User: The target is prefoldin subunit beta from a Micrarchaeota archaeon.

Target sequence: MSEIKNMEATDLTKALGEYENLEKQLEMLLLQRNQLKLQLGETKNAQEELRHATGEIYKSAGSLVLKTTKENAEKELKERKELIEIKLNAIQKEEEKMRIVLKELQESLQEQMKKYGQAKKK

Starting binder sequence: PERTEEEREEDREVYRLMKRVSFRFMRRGEREAREQGIDPDDPAYRARQAAFAPEMREMLREVEESIQ

A model of the two together, with the target as the first chain:
């Protein structure tokens, strides 16, 4: 019946769209991961520079440059590093889950597309 | 056996999506291979992909012919 054929094509279209949507979500997650990795590198560089710093120490606050202490700067950088590392760990776990789901969906879609093509062949 | 214009248009939309998603499968596979240190041009990798790509291409051809 024509309604049955429409439902099958609609189901496949929905599943194909779900794959694309999930892949876009993974790509956005990876962009966030890359941005956090850059921030982590900047934080680690600042920690290294601070280790060897002598004299007065300054930090940025928006468009302002403010005087601070080595002790306060070390604490701030440590807390920032730890927060970034927590976020990166969470992103890595989510990335792993999404990759597994994408692989499973790809395998299912390959079979569904094969069946769809066979049904249309005659 | 005769299909309505609505069924033909639906099949064309499915075909466009299948083709687009198939390219995404290939690009993702190559990206993941590189992440694992596998050269996508390595003959062993190409042999595995050759079994996949021809099958997908044949399926897409069969669908395209059916919506004529």
């Amino acid at each position: 019946m024509s309604e049955i054929k429409n439902m099958e094509a609609t189901d496949l279209t929905k599943a194909l769209g779900e794959y694309e949507n999930l892949e876009k979500q993974l790509e956005m997650l990876l962009l966030q991961r890359n941005q956090l990795k850059l921030q982590l590198g900047e934080t680690k560089n600042a920690q290294e520079e601070l280790r060897h710093a002598t004299g007065e120490i300054y930090k940025s606050a928006g468009s302002l440059v403010l005087k601070t202490t080595k002790e306060n700067a070390e604490k701030e950088l440590k807390e920032r590093k730890e927060l970034i590392e927590i976020k990166l760990n969470a992103i890595q776990k989510e990335e792993e889950k999404m990759r597994i789901v994408l692989k499973e969906l790809q395998e299912s879609l390959q079979e569904q597309m094969k069946k769809y093509g066979q049904a249309k062949k005659k | 056996p005769e299909r309505t214009e609505e069924e033909r248009e639906e099949d064309r939309e499915v075909y466009r999506l299948m083709k687009r998603v198939s390219f995404r499968f290939m690009r993702r596979g190559e990206r993941e291979a590189r992440e694992q240190g596998i050269d996508p041009d390595d003959p062993a990798y190409r042999a595995r992909q050759a079994a996949f790509a021809p099958e997908m291409r044949e399926m897409l051809r069969e669908v395209e012919e059916s919506i004529q």

Expert: Every structure and outcome here comes from computational prediction, with nothing measured in an assay.

User: The first trial makes the binder swaps E13A and E64Y. What happens?

Expert: Neither E13, in helix 1, nor E64, in helix 2, has a steady contact with the target. The pair ranks higher and becomes the incumbent, the design to beat. The new residues also stay off the target, but the end of helix 2 gains contacts, including binder I67 against target K120. The benefit may come from how the helices settle, and neither swap can be credited alone.

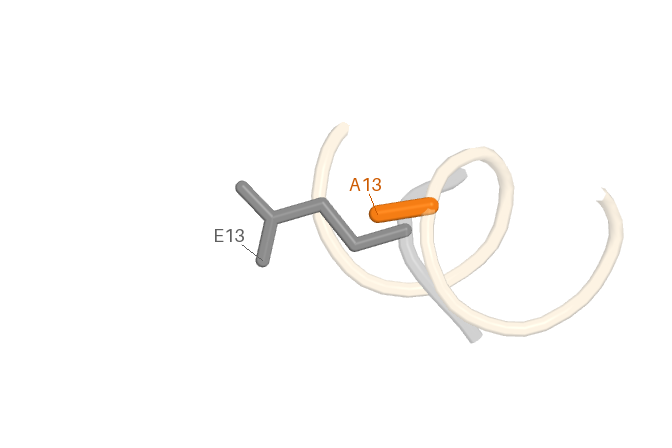
The E13A site, with the old side chain gray and the new one orange; target residues, blue in close-ups, are too distant to appear here. Throughout, dashed lines are the polar contacts of just the one model drawn; the text follows the consensus of the predictions, so the two can differ.

User: What about S22K with E62N?

Expert: Binder S22, in helix 1, grazes target M113, while E62, in helix 2, has no steady partner in the incumbent. The predicted effect is strongly negative. K22 finds no lasting contact, although N62 hydrogen bonds to the backbone of target G117 and rests against K121. A long, charged lysine may fit poorly beside the hydrophobic M113, but this trial cannot separate the swaps.

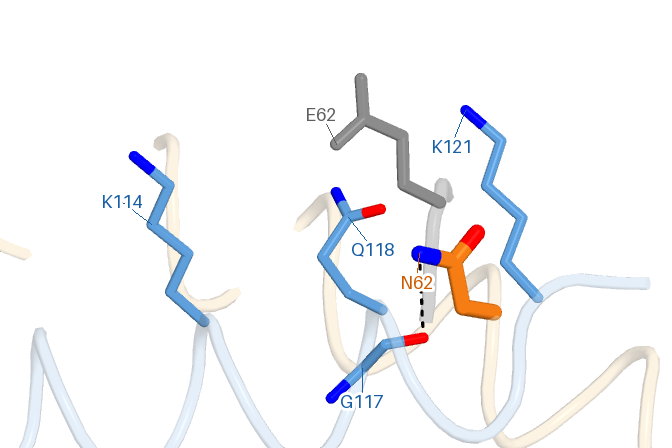
E62N with target K114, G117, Q118 and K121.

User: And S22T alone?

Expert: This replaces the same serine at the edge of target M113, and the ranking hardly moves. Threonine brushes M113 just as lightly, so there seems to be room for an extra methyl group but no reward for it.

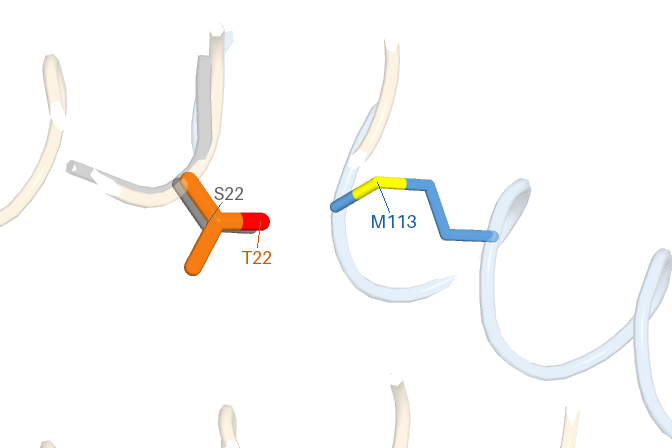
S22T beside target M113.

User: What does P54A do?

Expert: Binder P54 sits in helix 2 without a steady target contact. The variant ranks higher, so P54A joins E13A and E64Y in the incumbent. A54 makes no steady contact either, but binder R28 gains hydrogen bonds to target Y19 and Q106. Proline lacks the backbone NH used in helical hydrogen bonding, so alanine may give a more regular helix that positions the binding face better.

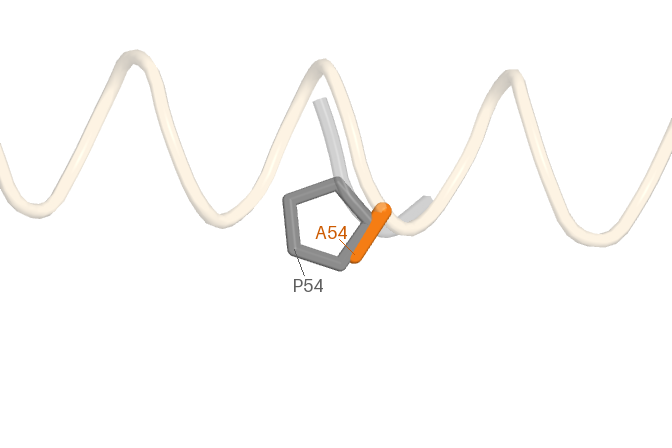
The P54A site, with no target residue near enough to draw.

User: How does R24A with E62N fare?

Expert: Binder R24, in helix 1, forms salt bridges with target E20 and E23 but lies near the like-charged K24. Binder E62 now skims target K121. The predicted effect is neutral, and the incumbent stays. A24 lies against target Y19, N62 has no steady partner, and binder E10 and V14 gain contacts around target A9. Those gains, or relief from charge repulsion, may offset the lost bridges.

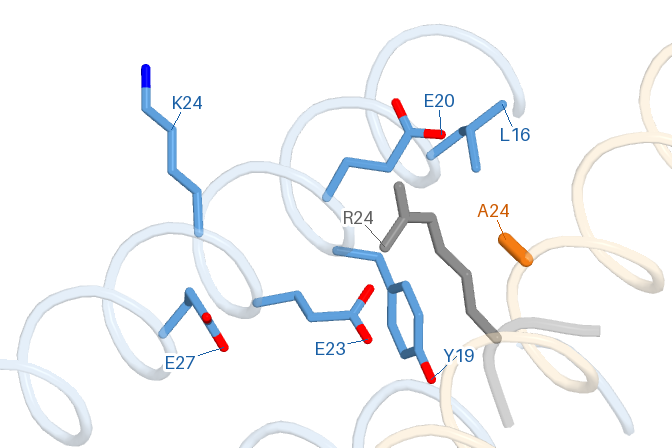
R24A among target Y19, E20, E23 and K24.

User: What if V21I is made?

Expert: Binder V21, in helix 1, nestles against target L16, Y19 and E20. The swap ranks about level. Isoleucine meets the same residues, suggesting that the larger branched side chain adds little to what valine supplies.

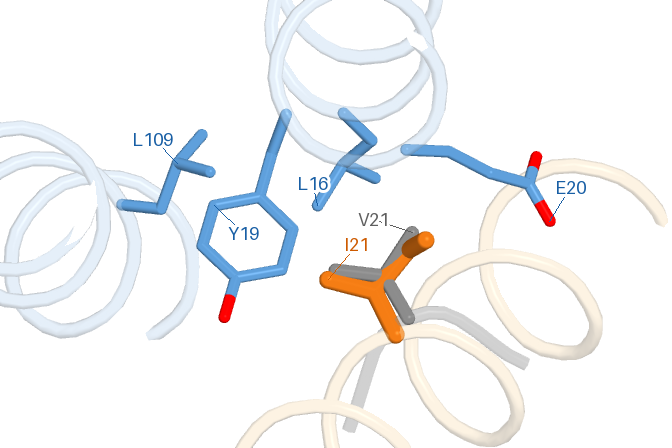
V21I with target L16, Y19, E20 and L109.

User: What comes of F25T?

Expert: Binder F25, in helix 1, reaches target Y19, Q106, L109, Q110 and M113. The predicted effect is negative. T25 hydrogen bonds to Y19 but gives up the broad packing, and binder R28 loses its contacts with target L102 and Q106. The aromatic ring probably fills a partly hydrophobic space between target helices that a small polar side chain cannot cover.

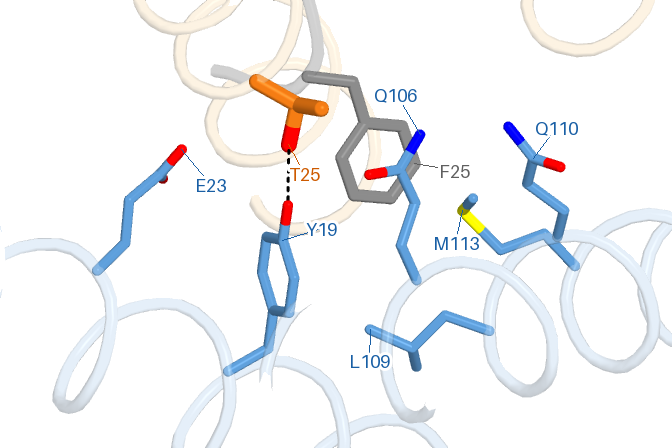
F25T with target Y19, Q106, L109, Q110 and M113.

User: How about L60I and S66A, both in helix 2?

Expert: Binder L60 has no steady target contact, and S66 leans on target K120 and K121. The ranking is essentially unchanged. I60 stays off the target and A66 touches both lysines, so that contact does not appear to need the serine hydroxyl.

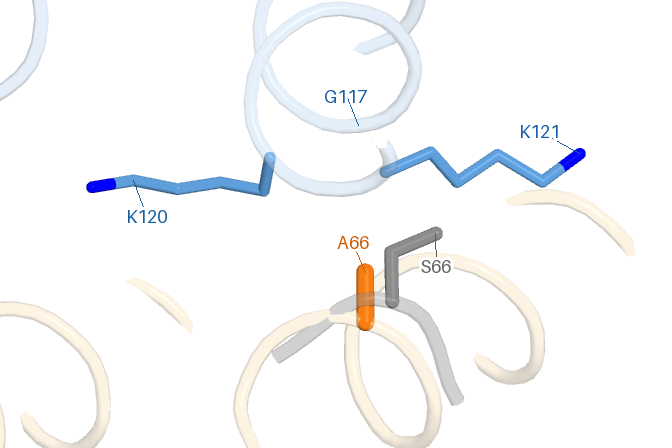
S66A near target G117, K120 and K121.

User: What happens with V21A and E35I?

Expert: Binder V21 touches target L16, Y19 and E20. Farther along helix 1, E35 pairs with target R33 and R99, close to the like-charged E95. This variant ranks alongside the incumbent. A21 only just reaches L16, and I35 rests on R99 with no salt bridge. The contacts do not explain why these losses cost so little, but neither original side chain looks indispensable.

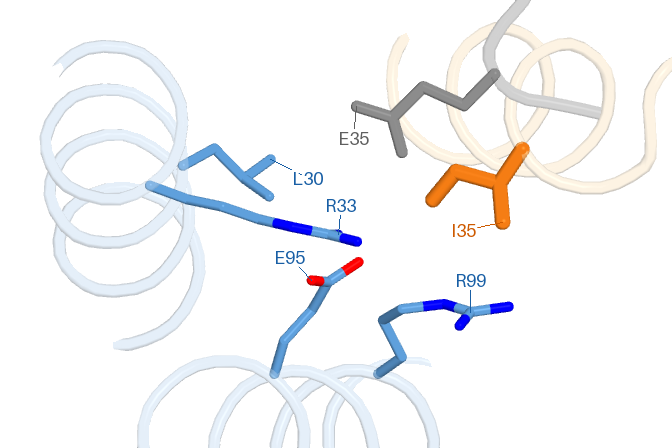
E35I with target L30, R33, E95 and R99.

User: And F25T combined with E62L?

Expert: Binder F25 spans the patch around target Y19, L109 and M113, while E62 is at the fringe of target K121. The combination ranks lower. T25 again offers only a hydrogen bond to Y19, and L62 settles against target G117 and K121. Since F25T also ranks lower alone, the missing ring is the likely cause, and the added leucine packing does not make up for it.

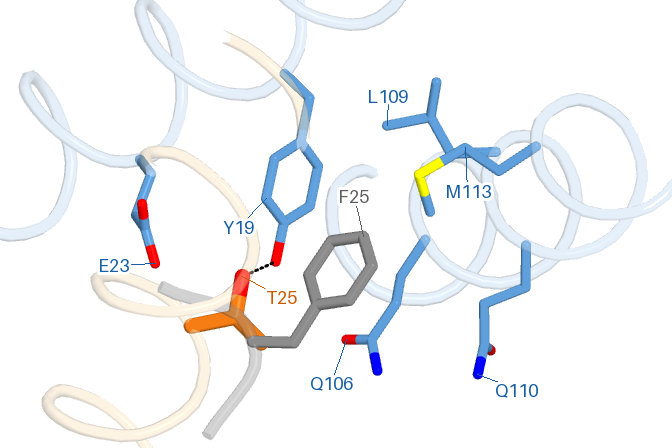
F25T in the paired variant, with target Y19, Q106, L109, Q110 and M113.

User: What do E10L and E32F do together?

Expert: Both glutamates are in binder helix 1, where E10 touches target A9 and E32 forms a salt bridge with target R99. The variant ranks far lower. The prediction cannot place it reliably on the target, so there are no new contacts to interpret. Trading acidic side chains for hydrophobic ones may spoil the charge match, but each swap's share is unknown.

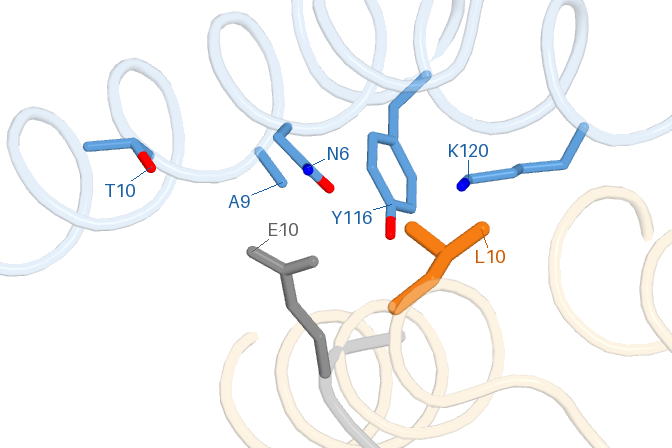
E10L, with the variant overlaid on the earlier design's pose, near target N6, A9 and T10.

User: What is the effect of R20W?

Expert: Binder R20, in helix 1, makes a salt bridge with target E20. Here the predicted effect is negative. Tryptophan makes only glancing contact with target L16 and E20, and binder V21 comes away from target Y19 and E20. The bridge also disappears in the neutral R24A and E62N variant, so the bulky ring may be doing harm beyond removing the charge.

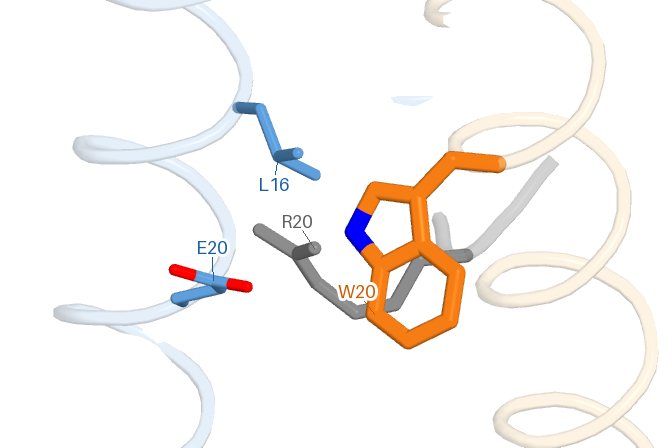
R20W beside target L16 and E20.

User: How does E10L do with L17I?

Expert: Binder E10 rests on target A9, and L17, also in helix 1, on target T13 and L16. The pair ranks lower. L10 scarcely reaches A9, I17 moves to target A9 and L12, and binder V21 trades target Y19 and E20 for M113. Helix 1 may be sitting less favorably, though either swap could be responsible.

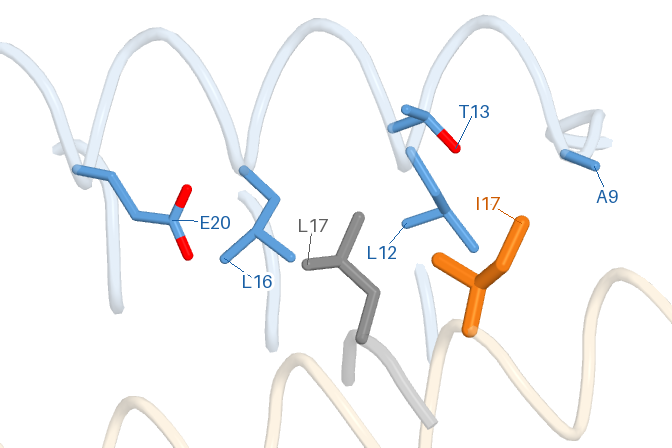
L17I with target A9, L12, T13 and L16.

User: What about R24V with E62N?

Expert: Binder R24 bridges to target E20 and E23 beside K24, and E62 lightly touches target K121. No real change in rank follows. V24 lies against target L16 and Y19, and N62 against K121. As with alanine, nonpolar packing at position 24 seems able to stand in for arginine's mix of attraction and repulsion, at least alongside E62N.

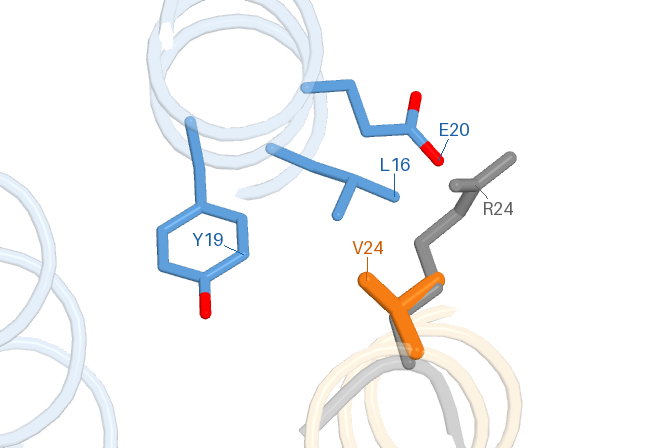
R24V, with the old binder overlaid on the new pose, near target L16, Y19 and E20.

User: And L17V by itself?

Expert: Binder L17 contacts target T13 and L16. The predicted effect is neutral. The shorter valine keeps L16 and lets go of T13, which suggests that leucine's full reach is unnecessary.

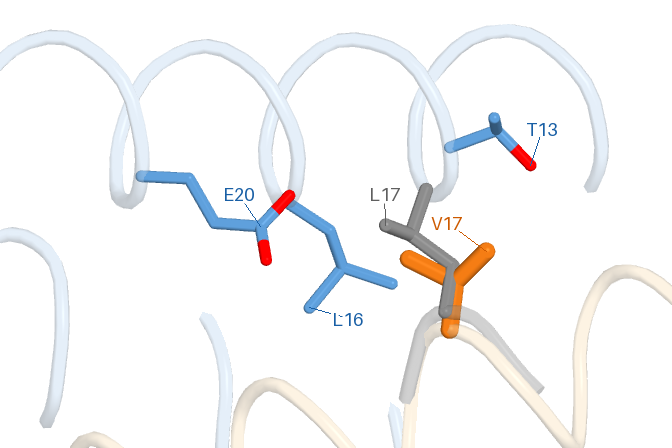
L17V near target T13, L16 and E20.

User: What if L17V and V21I come together?

Expert: Between them, binder L17 and V21 cover target T13, L16, Y19 and E20. The variant roughly ties with the incumbent. V17 shifts to target A9 and L12, and I21 to target L12, L16 and M113. This hydrophobic surface appears to accept more than one arrangement. A similar shift accompanies E10L with L17I, so the shift alone probably does not explain that pair's lower rank.

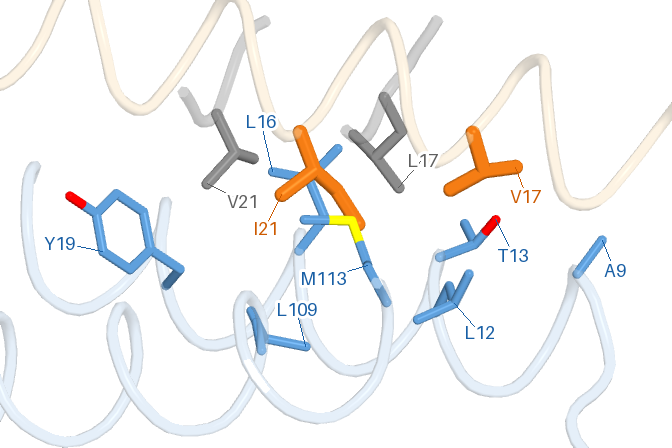
V21I and L17V with target A9, L12, L16, Y19 and M113.

User: How do D11Y and R31K fare?

Expert: In binder helix 1, D11 hydrogen bonds to target Y116 and forms a salt bridge with K120, while R31 pairs with target E27 and touches L30. The ranking stays about the same. Y11 lies along K120 and hydrogen bonds to it, and K31 keeps the bridge to E27. Each position retains a polar interaction, which may be enough.

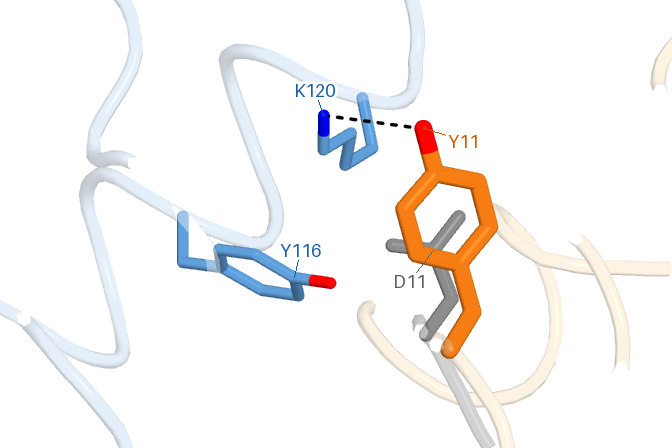
D11Y with target Y116 and K120.

User: What does E10H do?

Expert: Binder E10 sits against target A9. The predicted effect is negligible. Histidine only brushes A9, so neither close packing nor a negative charge seems essential here.

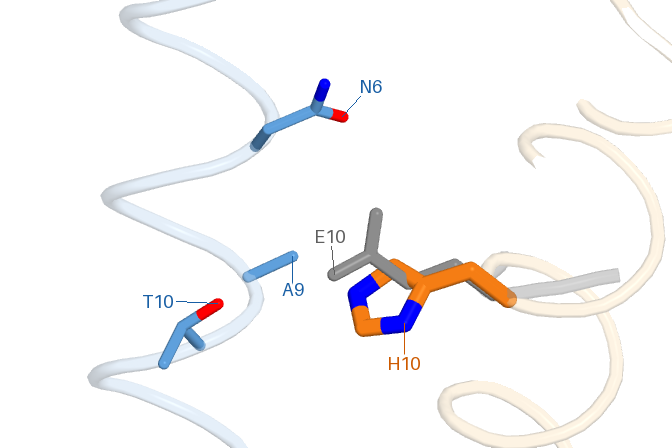
E10H near target N6, A9 and T10.

User: Which design is best overall, and what does this target want from a binder?

Expert: The best is the incumbent carrying E13A, P54A and E64Y, which ranks higher than the start and has a confidently predicted interface.

Final binder sequence: PERTEEEREEDRAVYRLMKRVSFRFMRRGEREAREQGIDPDDPAYRARQAAFAAEMREMLREVYESIQ

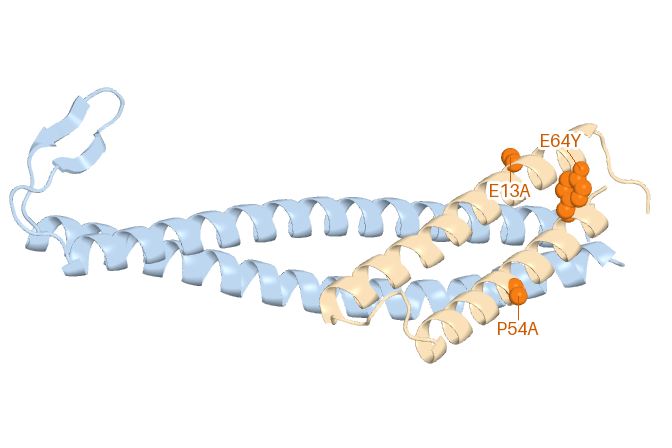
The whole final complex, with the target pale blue, the binder pale orange and the side chains that differ from the start as orange spheres.

The predictions favor a large hydrophobic side chain, here phenylalanine, at binder position 25, against target Y19, L109 and M113. Binder L17 and V21 extend the nonpolar face over target L16 and tolerate some change in size. Binder V14, M18, F52, M56, M59 and V63 add packing, though no swap tests them.

Around that core, the predictions favor arginine over tryptophan at binder position 20, facing target E20. The best design also matches binder D11 with target K120, R31 with target E27, and E32 and E35 with target R99, while binder R28 hydrogen bonds to target Y19 and Q106. Several salt bridges appear replaceable, including those from binder positions 11, 24 and 35. The gains come from swaps without steady target contacts, most clearly alanine in place of the proline in helix 2.

The swaps to avoid on this evidence are F25T and R20W, along with S22K paired with E62N, and E10L paired with either E32F or L17I. S22K is the likelier liability in its pair, since E62N also appears in neutral variants, so the predictions favor keeping binder position 22 small beside target M113.